An antibody binding this site has to pair with exposed charges and polar groups that water already solvates well, while finding enough nonpolar surface to pack against. The target is a methylated-DNA–[protein]-cysteine S-methyltransferase, a DNA repair enzyme, from an unclassified Candidatus Micrarchaeota archaeon.

Target sequence: MAGEFEENVFSACAQIERGRVSTYMDIAKAIGRPGAARAVGNVLNKNRKKSVPCHRVVRSEGRVGGFAKGGRERQRMLGKEGIETRKGRIVDFGGRFRRLRCIFK

Starting antibody Fv: VH: EVQLVQSGAEVKKPGESLKISCKGSGYEFTSRFIGWVRQMPGKGLEWMGIIFLLDSKTRYSPSFQGQVTISADKSISTAYLQWSSLKASDTAMYYCAREAPYREDVASDIWGQGTMVTVSS VL: DIQMTQSPSTLSASVGDRVTITCRASQSISDDVAWYQQRPGKAPKLLIYKASTLQSGVPSRFSGSGSGTEFTLTISSLQPDDFATYYCQHASPDTPPYTFGQGTKVEIK

Numbering runs sequentially along each chain; antibody residues carry VH or VL, and unprefixed residues belong to the target. The site combines a helix bearing S11, A14 and Q15, the adjoining E17, and an arginine-rich loop running from R98 to K105.

All structures and outcomes here are computer predictions of binding, based on how a model rates the interface, and none is measured. Each variant is compared with the baseline, the best design up to that point.

## Variant 1: VH L54F

The predicted effect of VH L54F is strongly positive. The leucine in CDR-H2 touches only A14, whereas phenylalanine also reaches S11, S51 and V52. A broad, flat ring probably covers these small, uncharged side chains better than a branched aliphatic group does. This variant becomes the baseline.

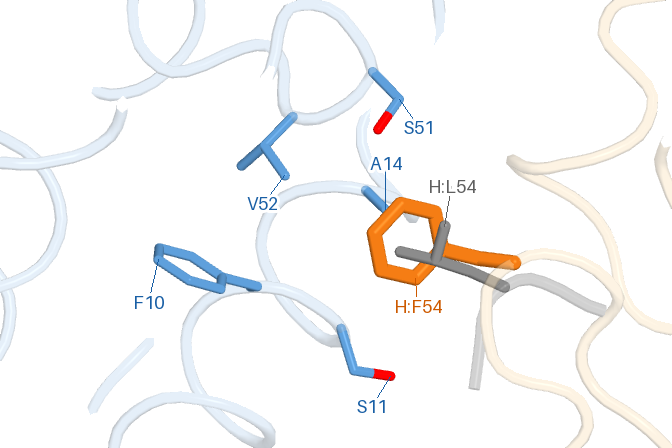
VH L54F beside target F10, S11, A14, S51 and V52, with the old side chain gray, the new one orange and the target's residues blue. In every panel, a dashed line is a polar contact in that particular model; the discussion ignores those that don't recur across predictions.

## Variant 2: VH R103G

VH R103G has an essentially neutral predicted effect. The CDR-H3 arginine lies against R99, L100 and R101 and shares a backbone hydrogen bond with R99, which glycine only grazes. The arginine also puts a positive charge near R99, so relief of that repulsion may offset the lost contacts. The baseline stands.

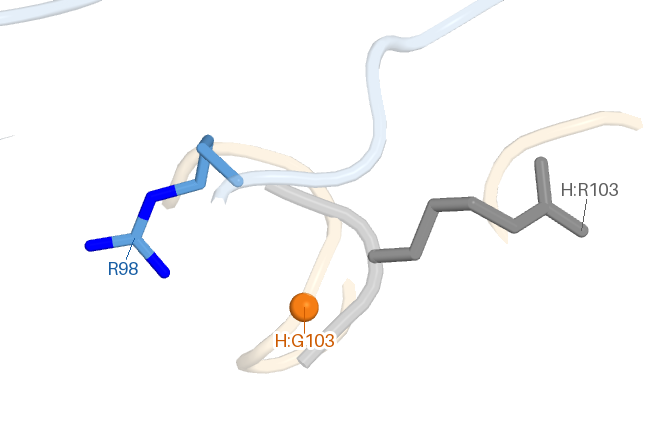
VH R103G near target R98, with the old binder laid onto the new pose.

## Variant 3: VH A100G

For VH A100G, the predicted effect is positive. Both residues hydrogen-bond to R101 through their backbone, so the direct contact is unchanged. Elsewhere, VH S31 gains a hydrogen bond to E17, VH P101 packs against E17, and VH F33 against R101, while a few other contacts lapse. Glycine may let CDR-H3 settle more comfortably. The change is kept.

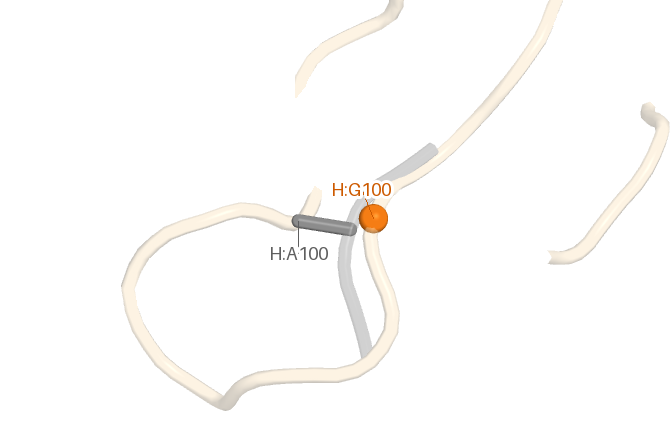
VH A100G, with no target residue close enough to be drawn.

## Variant 4: VH F54Y, D55G, P101R and V106A

Together, VH F54Y, D55G, P101R and V106A have a negative predicted effect. The tyrosine keeps S11 and A14 but loses F10, S51 and V52, and the glycine gives up a hydrogen bond to S11. The new arginine preserves the backbone pairing with target R101, which the alanine also still touches. The salt bridge from VH R32 to E17 disappears. No single change can be blamed, and none is kept.

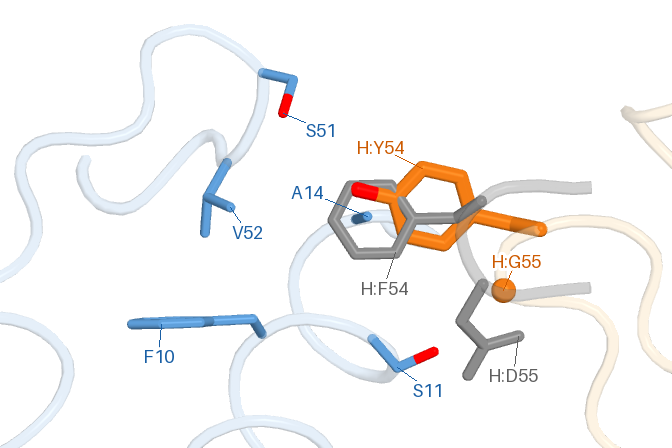
VH F54Y and D55G beside target F10, S11, A14, S51 and V52.

## Variant 5: VH F52H

The change VH F52H gives a positive predicted effect. Histidine retains the packing against S11 and Q15 but lets go of A14 and F104. Meanwhile CDR-H1 engages differently: VH E28 forms a salt bridge with R56 and a hydrogen bond to the R18 backbone, and VH S31 switches its hydrogen bond from E17 to the A14 backbone. A smaller, more polar ring may suit the polar S11 and Q15 and let neighboring loops adjust. This is the new baseline.

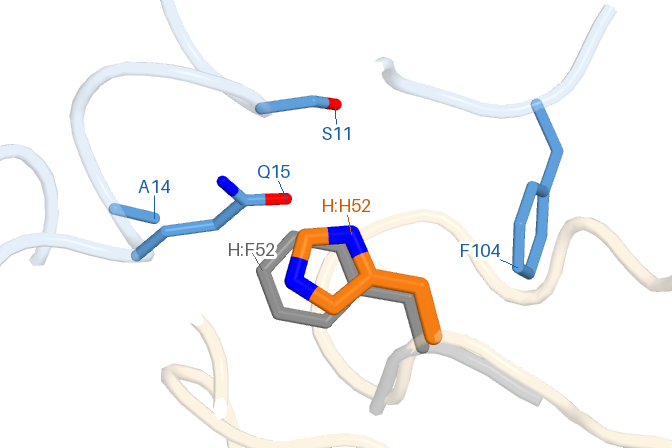
VH F52H among target S11, A14, Q15 and F104.

## Variant 6: VH F33W, D55Q, K57V and Y102D

Combining VH F33W, D55Q, K57V and Y102D makes the predicted effect strongly negative. Tryptophan hydrogen-bonds to Q15 but leaves F104, and valine loses the lysine's contacts with N8 and F104. Glutamine still hydrogen-bonds to S11. Aspartate gains a salt bridge with R98 but abandons the tyrosine's hold on E17, R20 and L100. The new polar contacts apparently cannot repay the combined losses, and the baseline stays.

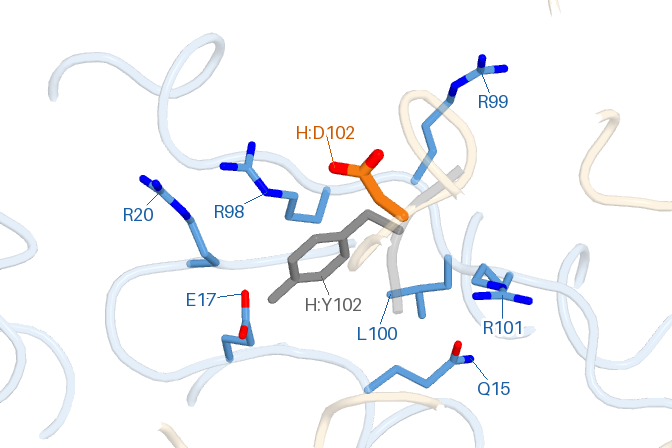
VH Y102D with target E17, R20, R98 and L100 among the surrounding residues.

## Variant 7: VH I50T, F54M, D55F and R103S

With VH I50T, F54M, D55F and R103S, the predicted effect is negative by a wide margin. The antibody shifts on the target. Threonine loses F104, methionine finds no stable contact, and serine only brushes the R99–R101 stretch. The new phenylalanine covers S11 and A14 but cannot supply aspartate's hydrogen bond. Lost CDR-H2 packing is a plausible cause, though the changes are not separated. All are dropped.

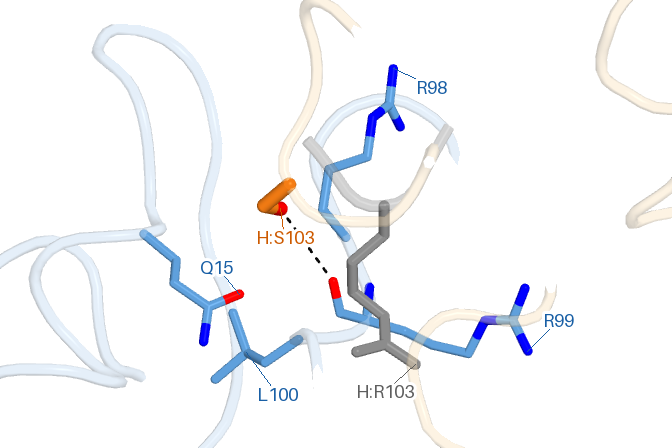
VH R103S near target Q15, R98, R99 and L100, with the old binder laid onto the new pose.

## Variant 8: VL V33L, T53S, P96L and Y98L

The predicted effect is positive for the set VL V33L, T53S, P96L and Y98L. VL positions 33 and 53 make no lasting target contact before or after. In CDR-L3, VL L96 reaches F104, which the proline did not, while VL L98 gives up the tyrosine's hydrogen bond to R101. VH K57 and VH R59 also gain contacts with K105. Extra nonpolar cover for F104 could explain the gain, but no change is tested alone. All four join the baseline.

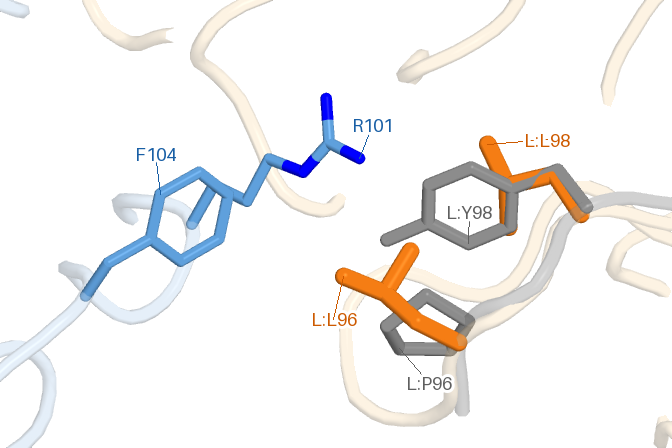
VL P96L and Y98L beside target R101 and F104.

## Variant 9: VH P101L

VH P101L leaves the prediction about where it was. Leucine keeps proline's backbone hydrogen bonds to Q15 and R101, still packs against Q15, and adds E17. VH E28 loses R18 and R56, so those contacts may be dispensable or compensated here. This position seems to work largely through its main chain. Proline stays.

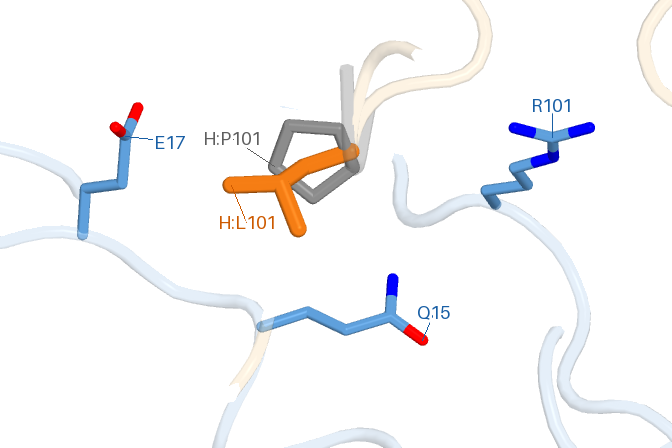
VH P101L beside target Q15, E17 and R101.

## Variant 10: VH F33M, K57Y, R103F and VL L96I

A strongly negative predicted effect follows from VH F33M, K57Y and R103F together with VL L96I. The model cannot place this antibody reliably, so there are no new contacts to read. In the baseline, VH F33, VH K57 and VL L96 all touch F104, and disturbing them together may undo that cluster, though the change at VH 103 could also contribute. The variant is set aside.

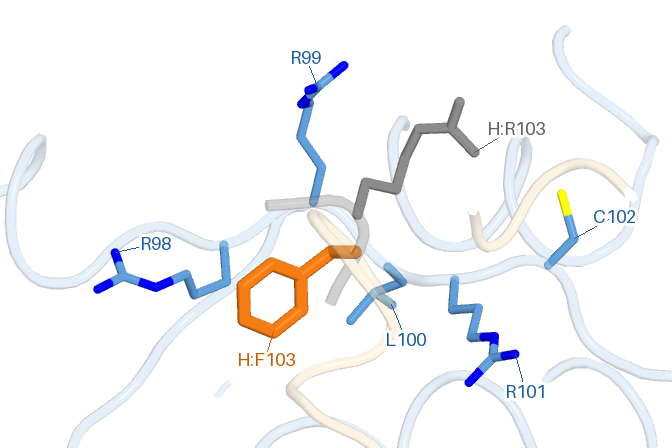
VH R103F near target residues R98 to C102, with the variant laid onto the earlier design's pose.

## Variant 11: VH E104D

Shortening the side chain with VH E104D has a negligible predicted effect. Aspartate keeps the salt bridge to R99 but loses glutamate's packing against R98 and R99 and its hydrogen bond to the R99 backbone. VH R59 also loses its hydrogen bond to K105. The charge may matter more here than the reach. The baseline keeps glutamate.

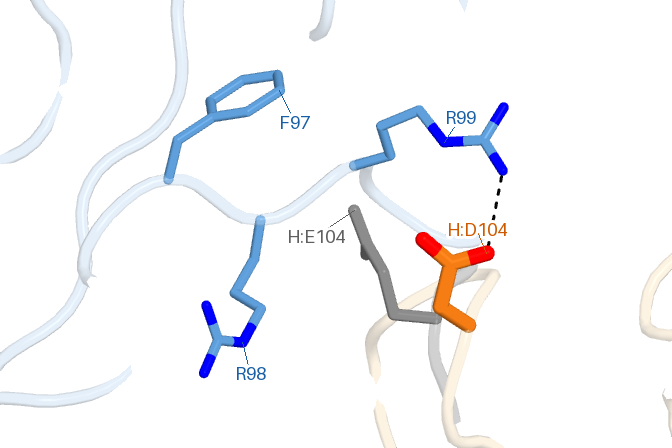
VH E104D beside target F97, R98 and R99.

## Variant 12: VH Y102N

For VH Y102N, the predicted effect comes out negative. Tyrosine hydrogen-bonds to both the side chain and backbone of E17 and packs against E17, R20, R98 and L100. Asparagine retains only the R98 packing. It is polar, but probably too short to span the gap between these two target loops. Tyrosine is retained.

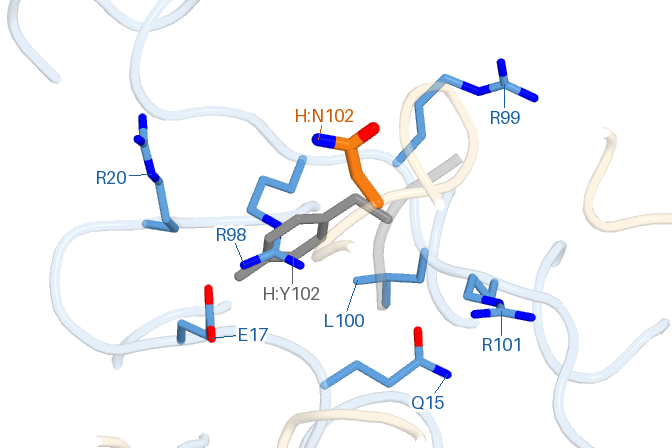
VH Y102N with target E17, R20, R98 and L100 among its neighbors.

## Variant 13: VH Y102L

VH Y102L has a negative predicted effect. Leucine also touches only R98, and its side chain cannot hydrogen-bond to E17. VH S31 picks up a hydrogen bond to E17, as in the asparagine variant, without making up the loss. Nonpolar bulk alone appears insufficient, and the baseline is unchanged.

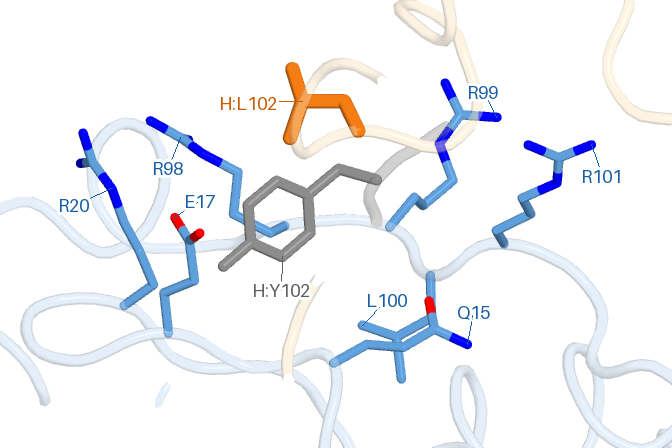
VH Y102L amid target residues including E17, R20, R98 and L100.

## Variant 14: VH Y102R

The predicted effect of VH Y102R is negative. Arginine could in principle pair with E17, but instead it lies against R98, bringing like charges together. The backbone hydrogen bond from VH G100 to R101 is lost too. Since the uncharged replacements also fall short, the common cause is probably the missing ring and hydroxyl. Tyrosine remains.

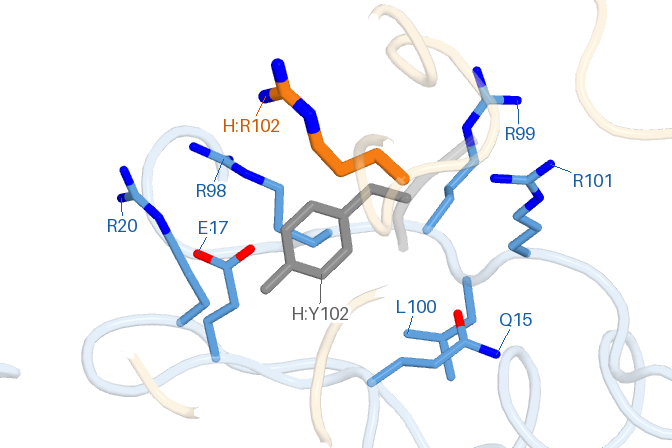
VH Y102R near target E17, R20, R98 and L100.

## Variant 15: VH F54H

With VH F54H, the predicted effect is close to neutral. Histidine packs against S11 and A14 but no longer reaches F10, S51 or V52. That suggests a flat ring against the helix matters more than the outer contacts. Tyrosine keeps the same helix contacts in variant 4, where the accompanying changes may account for the decline. Phenylalanine stays in the baseline.

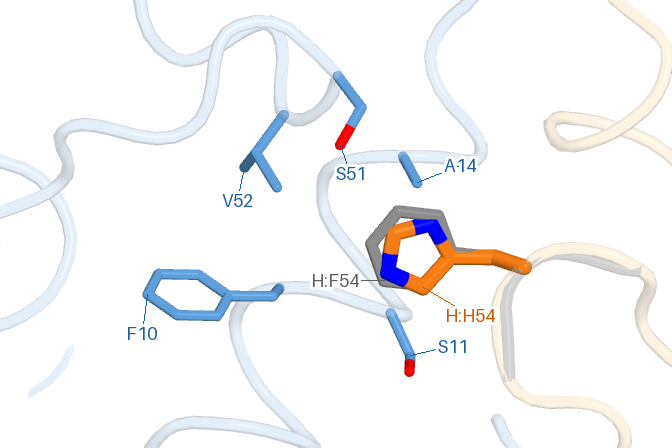
VH F54H beside target F10, S11, A14, S51 and V52.

## Variant 16: VH R59D

Reversing the charge with VH R59D has a large negative predicted effect. The arginine packs against F104 and hydrogen-bonds to the K105 backbone; with aspartate, no dependable binding pose emerges. A short carboxylate probably cannot cover the ring or donate that bond. Variant 11 loses the bond at little cost, so packing or charge may matter more. The change is discarded.

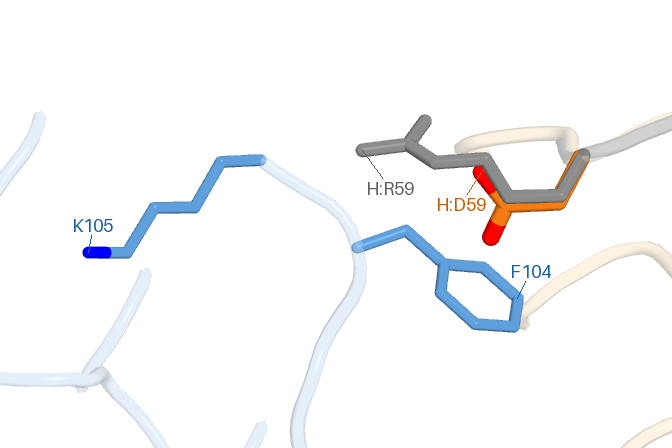
VH R59D near target F104 and K105, with the variant laid onto the earlier design's pose.

## What this target wants

The best design is variant 8, carrying VH F52H, L54F and A100G with VL V33L, T53S, P96L and Y98L. Its interface is modelled with confidence, and its predicted binding is far better than that of the start.

Final sequence: VH: EVQLVQSGAEVKKPGESLKISCKGSGYEFTSRFIGWVRQMPGKGLEWMGIIHLFDSKTRYSPSFQGQVTISADKSISTAYLQWSSLKASDTAMYYCAREGPYREDVASDIWGQGTMVTVSS VL: DIQMTQSPSTLSASVGDRVTITCRASQSISDDLAWYQQRPGKAPKLLIYKASSLQSGVPSRFSGSGSGTEFTLTISSLQPDDFATYYCQHASPDTLPLTFGQGTKVEIK

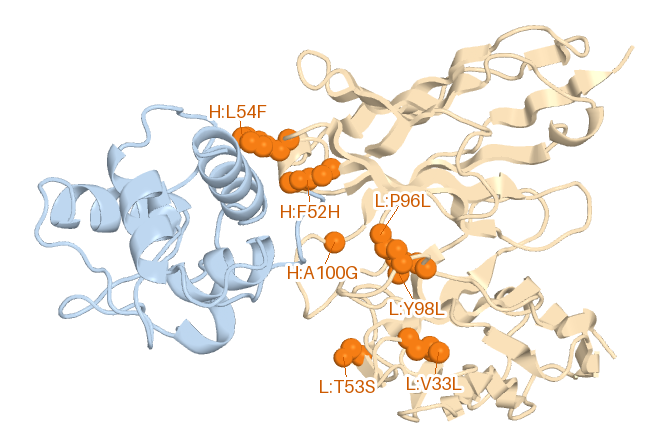
The whole final complex, with the target pale blue, the binder pale orange and the side chains that differ from the start shown as orange spheres.

Against the target helix, the predictions favor a flat ring at VH 54, either phenylalanine or histidine, and histidine over phenylalanine at VH 52. In CDR-H3 they favor glycine at VH 100 and tyrosine at VH 102, which links E17 to the arginine-rich loop. Either acid serves at VH 104 opposite R99. VH 101 tolerates leucine with its backbone bonds intact, and VH 103 tolerates glycine.

Around F104, they favor arginine at VH 59 and, on the weaker evidence of combined changes, the packing from VH F33, VH I50, VH K57 and VL L96. The predictions argue against replacing VH Y102, putting aspartate at VH 59, or remodelling several contacts around F104 at once. Even on this positively charged site, adding an acid is no substitute for a side chain that fits.